# Designing a minibinder against an EthD family reductase

The target is an EthD family reductase from Hyphomicrobiales.

Target sequence: MATALILYPPPQDRKKFEHHYRTKHFPLVKKIPGLQSVQISRQPPRSLEGGEPYYLAIELEFASLVEMEAAFQSPESQAASADLANFAPPGRIRYTYNRVPIRGGNKT

Starting binder sequence: SLASIAKQAIDSIENEEYQRGLEFIQLLKELGNSRLKRVAQEFEEALKAFMKVPSGDNSHLLFIMKVVAMDAAERADAAAQ

Structure prediction before any mutation:
């Protein structure tokens, strides 16, 4: 499992950001090949140490780093990236990584 | 279509017609597949929380549920084809 973590800083106009994200940006993101799921923060992520606040945290899930890297080279990913200029505040960051479980959870 | 119902729920909420929004969310709960029913329940809870306390956190959760509900409704329509 590979994850792309995206953090958006607080936008100047929250309603405009939210409307664009919902109606324009997320539909483009959904077209990215190999995307298995999208996780979205229910609340704005908070820093407990008083650091810079973020407004929205997104996790894009792919089967592997190889598949994620291929997806990011796709025309669909490039279209989503081009749309960032229309709504994303400065300071958006993206990290990528694999995940391994250290303690398994129960499945029901 | 389930996507049309979700859009009407969202449009009602954005026009501050919250009771109408709740009615469209109830239709999603009645007509949706299992995933959409769960999402519609969460969407209803988020809207009710916002109506009770229109805080920034509740407004943010409502925004998230609009995104999730629209996606779940579109997927439910596609699965029925």
């Amino acid at each position: 499992m590979a994850t792309a973590l995206i953090l958006y800083p607080p936008p100047q106009d929250r309603k405009k950001f939210e409307h664009h994200y919902r109606t324009k940006h997320f539909p483009l993101v959904k077209k990215i090949p190999g995307l298995q799921s999208v996780q979205i923060s229910r609340q704005p992520p908070r820093s407990l140490e008083g650091g810079e606040p973020y407004y929205l945290a997104i996790e894009l899930e792919f089967a592997s780093l190889v598949e994620m890297e291929a997806a990011f080279q796709s025309p669909e990913s490039q279209a989503a990236s081009a749309d960032l200029a229309n709504f994303a505040p400065p300071g958006r960051i993206r990290y990528t990584y694999n995940r391994v479980p250290i303690r398994g959870g129960n499945k029901t | 279509s389930l996507a049309s119902i979700a859009k009407q729920a969202i449009d009602s909420i954005e026009n501050e017609e919250y009771q109408r929004g709740l009615e469209f969310i109830q239709l999603l709960k009645e007509l949706g597949n299992s995933r959409l029913k769960r999402v519609a329940q969460e969407f209803e809870e988020a809207l009710k929380a916002f109506m009770k306390v229109p805080s920034g956190d509740n407004s943010h959760l409502l925004f998230i549920m609009k995104v999730v509900a629209m996606d779940a409704a579109e997927r439910a329509d596609a699965a029925a084809q």

All structures and binding effects here are computed estimates that only experiments could confirm.

## 1. F63K, I64L and V67E

How do F63K, I64L and V67E together compare with the starting binder, our first reference?

The design ranks far lower. In the reference, binder F63 rests against target E18, Y21 and L56, V67 against target R22 and F26, and I64 grazes the strand around target I40. The variant cannot be placed reliably. Putting charges into two hydrophobic contacts is a plausible cause, though no change is isolated.

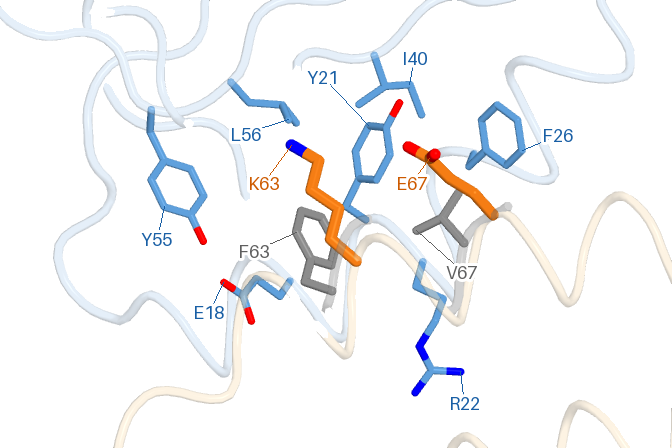
V67E and F63K laid onto the earlier pose near target E18, Y21, R22 and F26, with old side chains gray, new ones orange and target residues blue. Only one of the repeated predictions is pictured each time, with dashes for its possible hydrogen bonds; a bond that most other predictions lack is treated as absent in the text.

## 2. G56S, D57W and I64V

What happens when the binder takes G56S, D57W and I64V?

Its rank is essentially unchanged, so the reference stays. S56 only brushes target R14, as glycine did. W57 reaches target Q43, where aspartate had no steady partner, and V64 settles against target I40 and R42. These added contacts bring no net predicted benefit.

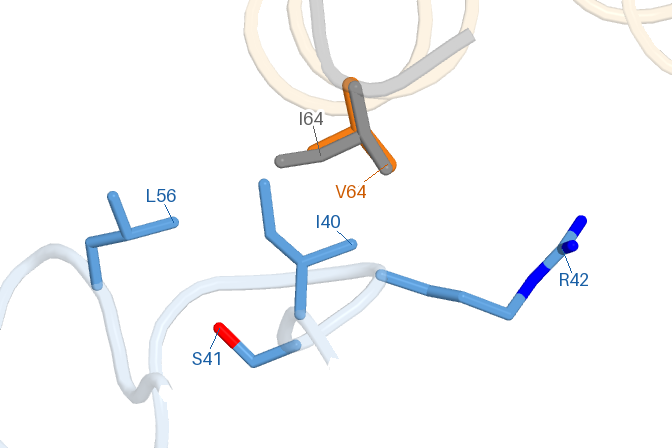
I64V beside target I40, S41, R42 and L56.

## 3. I64D

What does I64D do on its own?

It underperforms in silico. Binder I64 lightly touches target I40, S41, R42 and L56, whereas aspartate leaves the binding mode uncertain. Despite the nearby arginine, a carboxylate seems ill suited here, perhaps because it must shed water beside hydrophobic side chains.

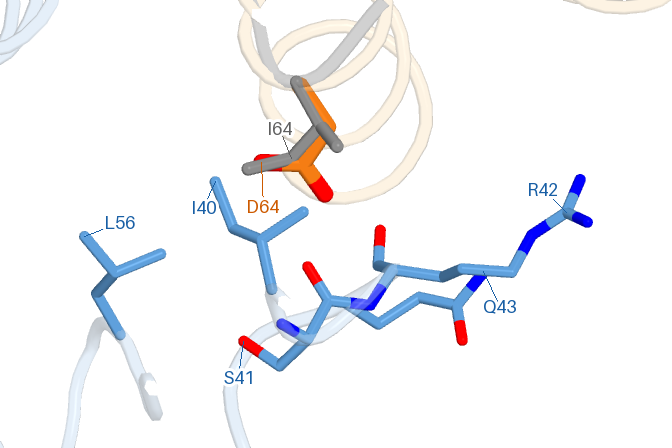
I64D with target I40, S41, R42, Q43 and L56.

## 4. E14Q and F63A

How does the binder fare with E14Q and F63A?

It is a far poorer predicted binder, with no dependable placement. Glutamine removes the charge behind binder E14's salt bridge to target R22, and alanine removes the ring that meets target E18, Y21 and L56. Either loss could be responsible.

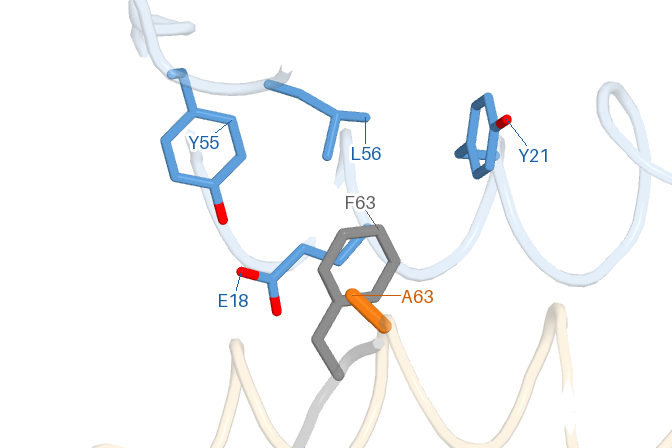
F63A laid onto the earlier pose near target E18, Y21, Y55 and L56.

## 5. H60Y, F63M and E74L

What follows from combining H60Y, F63M and E74L?

The modelled interface deteriorates sharply and its geometry becomes uncertain. Binder H60 lay against target Q43, P44 and Y55, and tyrosine enlarges that ring. Methionine replaces the flat surface of F63 with a flexible chain, while leucine cannot keep E74's salt bridge to target K30. Their separate effects are unresolved.

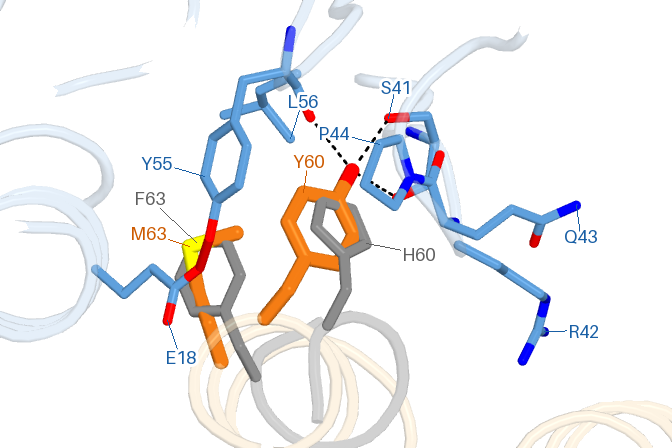
H60Y and F63M near target E18, Q43, P44, Y55 and L56.

## 6. E42Y

Where does the single change E42Y rank?

It ranks far below the reference and yields no trustworthy complex. Binder E42, on the third helix, forms a salt bridge with target R42. Tyrosine is neutral and bulkier, so the lost charge pairing, a poor fit or both may explain the drop.

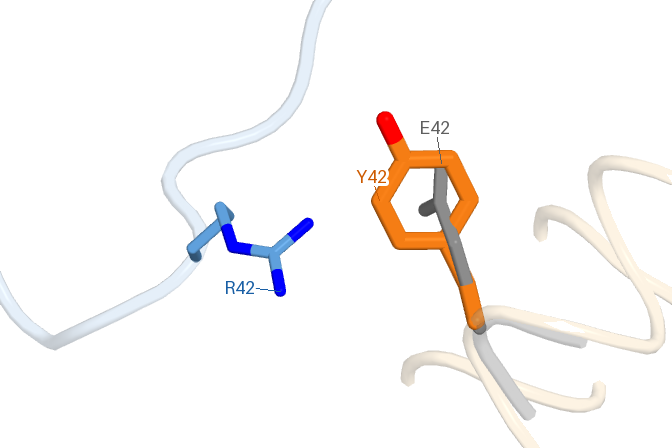
E42Y laid onto the earlier pose beside target R42.

## 7. E14Q and V67A

What is the effect of pairing E14Q with V67A?

The pair underperforms badly in silico, leaving the binder's position unresolved. Both changes affect contacts with target R22: glutamine gives up the salt bridge, and alanine trims the side chain that lay against R22 and F26. Both designs containing E14Q fall steeply, but each also shrinks a hydrophobic contact.

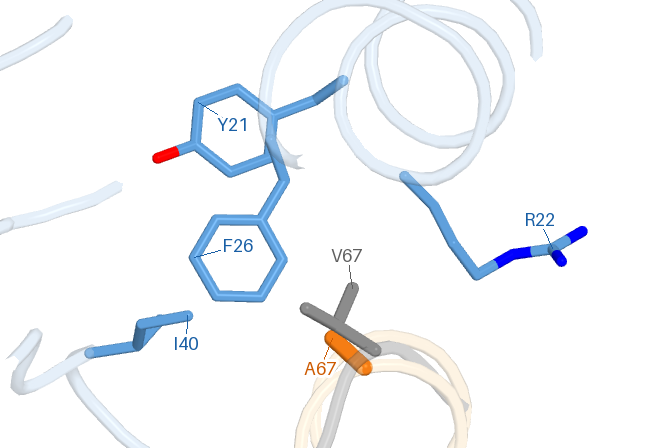
V67A with target Y21, R22, F26 and I40.

## 8. V67I

How does V67I alone compare with the reference?

It ranks higher and becomes the new reference. Binder I67 keeps valine's contacts with target R22 and F26 and also reaches Y21. The extra carbon probably fills this partly aromatic patch more completely. Elsewhere, binder D57 gains a salt bridge to target R46.

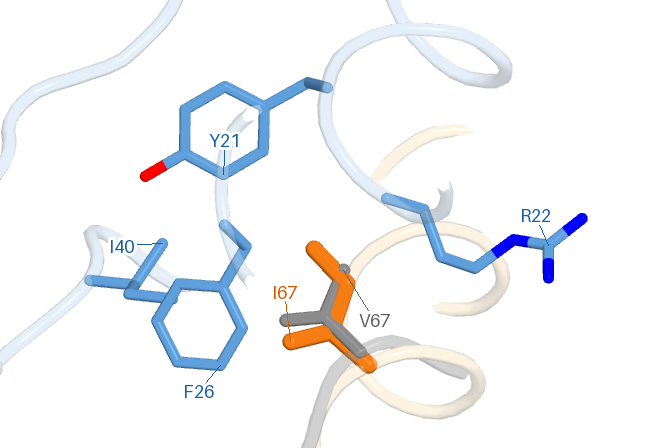
V67I among target Y21, R22, F26 and I40.

## 9. Q8E, Q19E and K48E

What do Q8E, Q19E and K48E do to the prediction?

The design ranks about level, and the changes are not kept. These binder positions, on the first three helices, have no lasting target contact before or after. Added negative charge seems to matter little without a partner within reach.

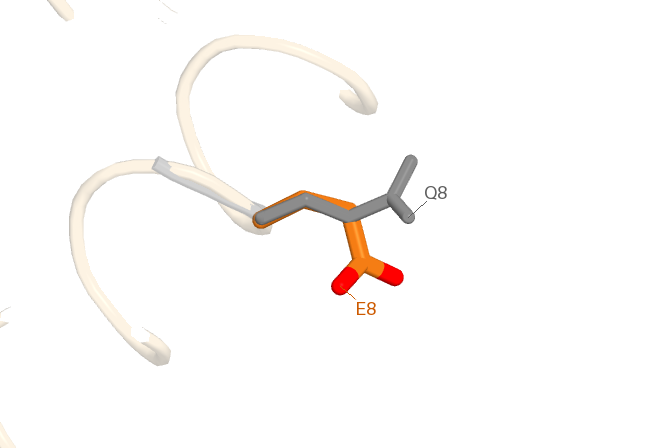
Q8E, with no target residue close enough to be drawn.

## 10. L61A, I64M and E74V

How does a design carrying L61A, I64M and E74V perform?

It is a poorer predicted binder. Binder L61 lay against target R42, which alanine hardly reaches, and V74 loses the salt bridge to target K30. M64 makes firmer contact with target I40 and R42, and binder I67 also meets I40, but the losses apparently outweigh these gains.

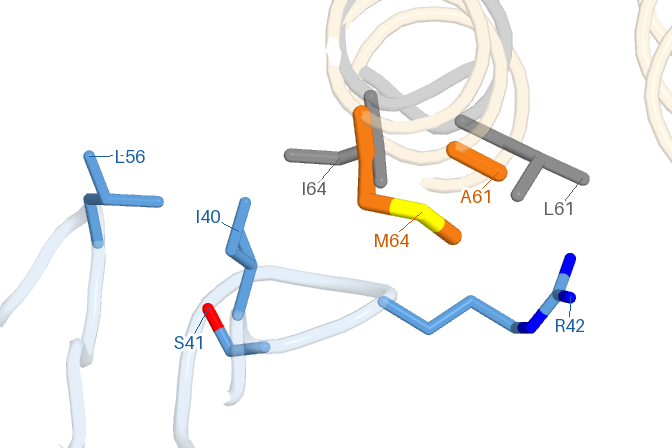
I64M and L61A near target I40, S41, R42 and L56.

## 11. D57E, F63G and D71E

What comes of D57E, F63G and D71E together?

The modelled interface deteriorates greatly. Binder E57 loses the salt bridge to target R46, and G63 retains only a glancing contact with target E18. E71 keeps the bridge to target K30 and touches F26, but binder I67 shifts from F26 toward E18, while binder E14 approaches that like-charged glutamate. Removing the ring may let the helix slip.

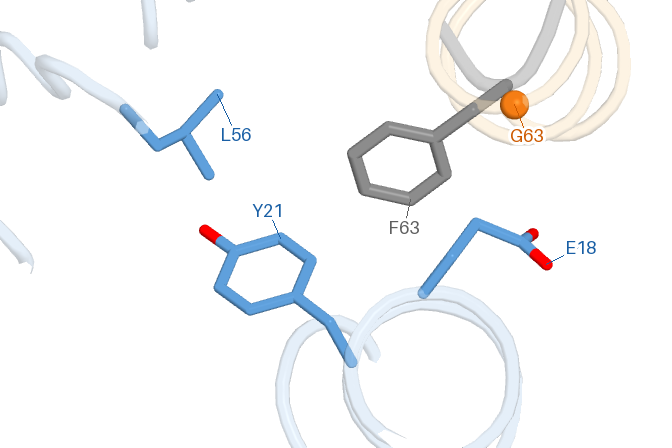
F63G beside target E18, Y21 and L56.

## 12. D57K, H60N and I64T

Where do D57K, H60N and I64T leave the binder?

They leave it ranked much lower, without a credible docking arrangement. Binder K57 puts a positive charge where aspartate paired with target R46. Asparagine removes the ring facing target Q43, P44 and Y55, and threonine adds polarity near target I40. Any of these could contribute.

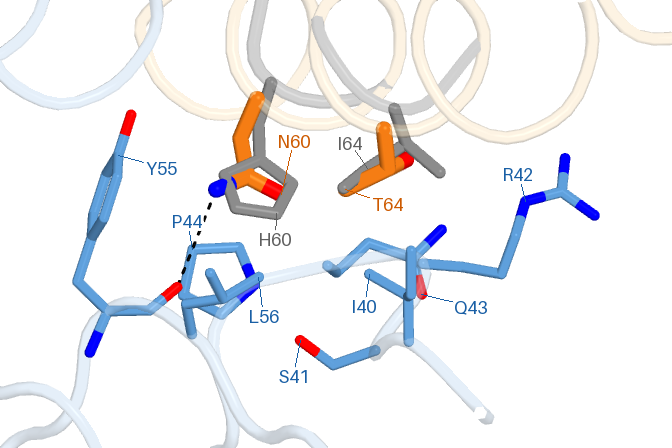
H60N and I64T near target I40, Q43, P44, Y55 and L56.

## 13. L61M and F63Y

How do L61M and F63Y affect the design?

It underperforms the reference by a wide margin in silico. Binder M61 only skims target R42 and Q43, whereas leucine sat firmly against R42. Y63 still meets target E18 but loses Y21 and L56. Both changes loosen packing, and this design cannot separate their effects.

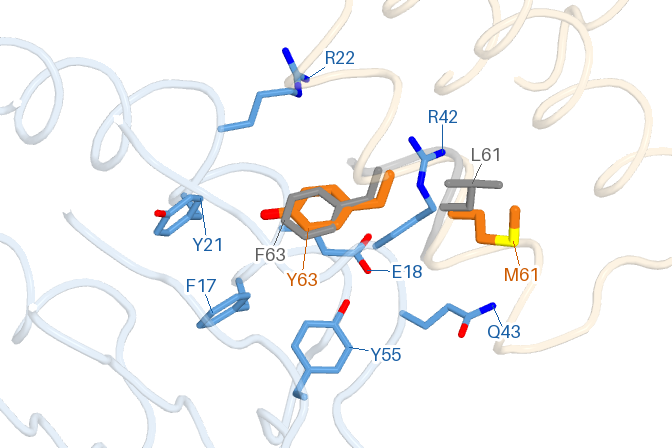
F63Y and L61M near target E18, Y21, R42 and Q43.

## 14. I64V and K66R

What results from I64V combined with K66R?

The design ranks far lower, and no reliable complex emerges. Binder K66 lay alongside target R22, where arginine's broad, charged tip might crowd or repel it. Valine shortens the side chain near target I40, but was tolerated in design 2. Suspicion therefore leans toward K66R, although the backgrounds differ.

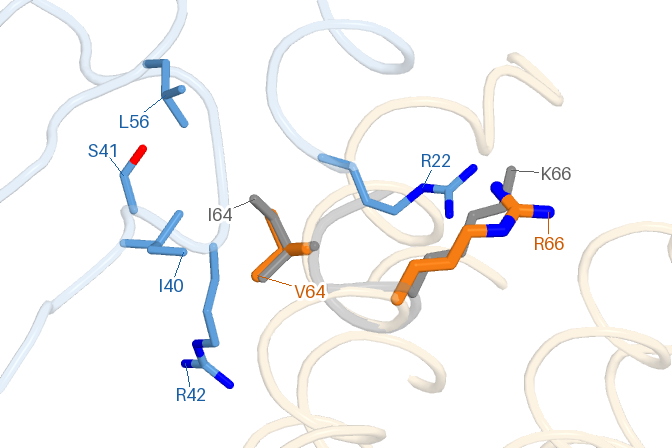
I64V and K66R with target R22, I40, S41, R42 and L56.

## 15. F63Y

What does F63Y do by itself?

It makes a much poorer predicted binder. As in design 13, binder Y63 keeps target E18 but loses Y21 and L56, so this change could account for that result too. A hydroxyl at the ring's tip probably fits poorly here and displaces the ring.

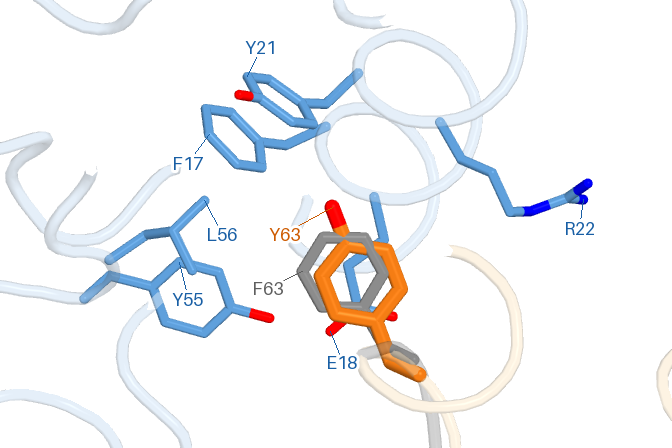
F63Y with target F17, E18, Y21, R22, Y55 and L56.

## 16. E14D and H60Y

How does the combination of E14D and H60Y rank?

It outperforms the reference in silico and replaces it. Binder D14 preserves the salt bridge to target R22, although binder K66 now sits near that like charge. Y60 keeps histidine's contacts with target Q43, P44 and Y55, adds R42, and hydrogen bonds to S41 and the backbones of S41 and Y55.

These additions suggest H60Y drives the gain, though it is not isolated. They also suggest that the drop in design 5 came from its other changes.

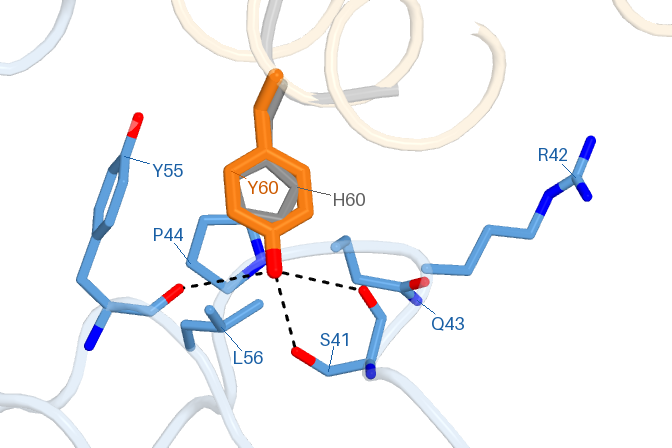
H60Y among target S41, R42, Q43, P44, Y55 and L56.

## 17. G56S, F63W and R75K

What happens with G56S, F63W and R75K?

The modelled interface improves, and this design becomes the reference. Binder W63 keeps target E18, Y21 and L56, adds F17 and Y55, and hydrogen bonds to the E18 backbone. Binder S56 newly grazes target R14, K75 comes near the like-charged target K30, and Y60 loses its bond to the target S41 backbone.

Tryptophan is the likeliest source of the gain, though not tested alone. Unlike tyrosine, it broadens the ring surface without adding a hydroxyl at the tip.

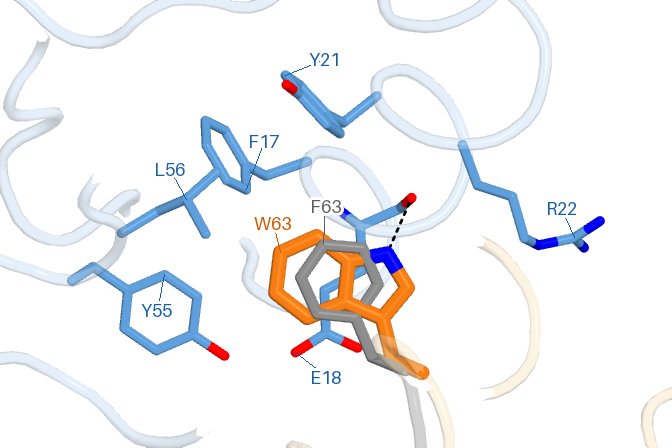
F63W among target F17, E18, Y21, R22, Y55 and L56.

## 18. I10D, S56T and I67V

How do I10D, S56T and I67V change the prediction?

The design ranks far lower. Binder D10 turns a faint contact with target R22 into a salt bridge, T56 makes a backbone hydrogen bond to target R14, and K75 leaves target K30. However, V67 loses target Y21, undoing the change favored in design 8. The contacts alone do not explain so large a drop.

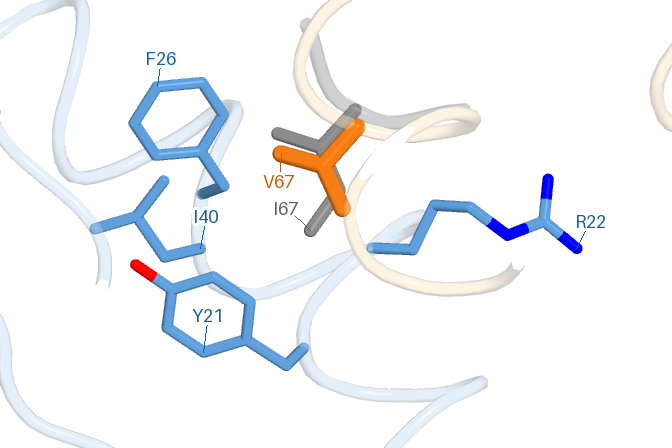
I67V with target Y21, R22, F26 and I40.

## 19. Y60F and I67W

How does the binder respond to Y60F and I67W?

It underperforms severely in silico, with no well-defined placement. Binder F60 lacks the hydroxyl available for hydrogen bonding near target S41 and Y55. Tryptophan may be too large for the space I67 fills against target Y21, R22 and F26. Neither change is isolated, and the reference stays.

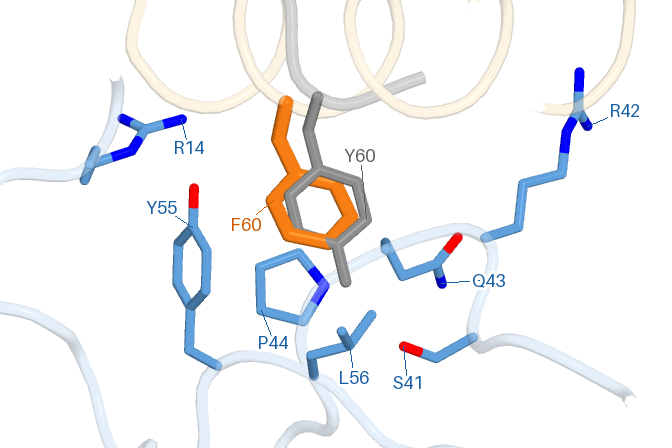
Y60F near target S41, R42, Q43, P44 and Y55.

## The best design and what the target favors

Design 17 is the best overall. It carries E14D, G56S, H60Y, F63W, V67I and R75K, ranks far above the start and has a confidently predicted interface.

Final binder sequence: SLASIAKQAIDSIDNEEYQRGLEFIQLLKELGNSRLKRVAQEFEEALKAFMKVPSSDNSYLLWIMKIVAMDAAEKADAAAQ

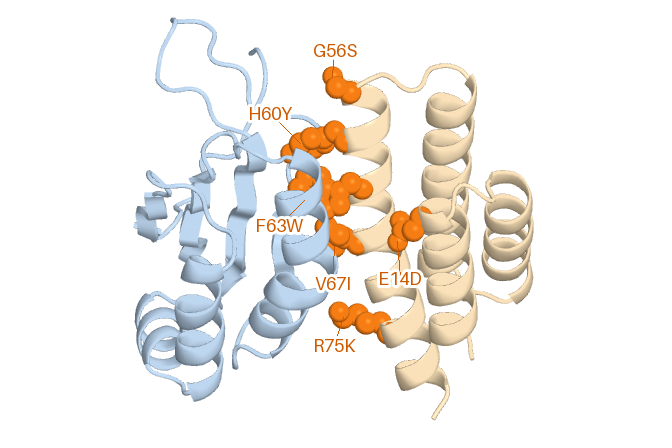
The final complex, with the target pale blue, the binder pale orange and side chains that differ from the start as orange spheres.

The predictions favor an interface carried by the binder's fourth helix. Position 63 suits tryptophan or phenylalanine against target E18, Y21 and L56. Position 60 suits tyrosine, which combines packing and hydrogen bonds around target S41 to P44 and Y55. Isoleucine is preferred at 67, against target Y21, R22 and F26, while L61 and I64 supply aliphatic contact with target R42 and I40, respectively.

Around this core, the predictions favor acidic binder residues facing the target's positive charges: position 14 with R22, and positions 71 and 74 with K30. Binder E42 also appears worth keeping, having paired with target R42 at the start.

The clearest changes to avoid are F63Y, I64D and E42Y, each unfavorable alone. Combined changes also caution against small or charged residues at 63 and 67, tryptophan at 67 and arginine at 66. Extra salt bridges or distant negative charges do not by themselves ensure better predicted binding.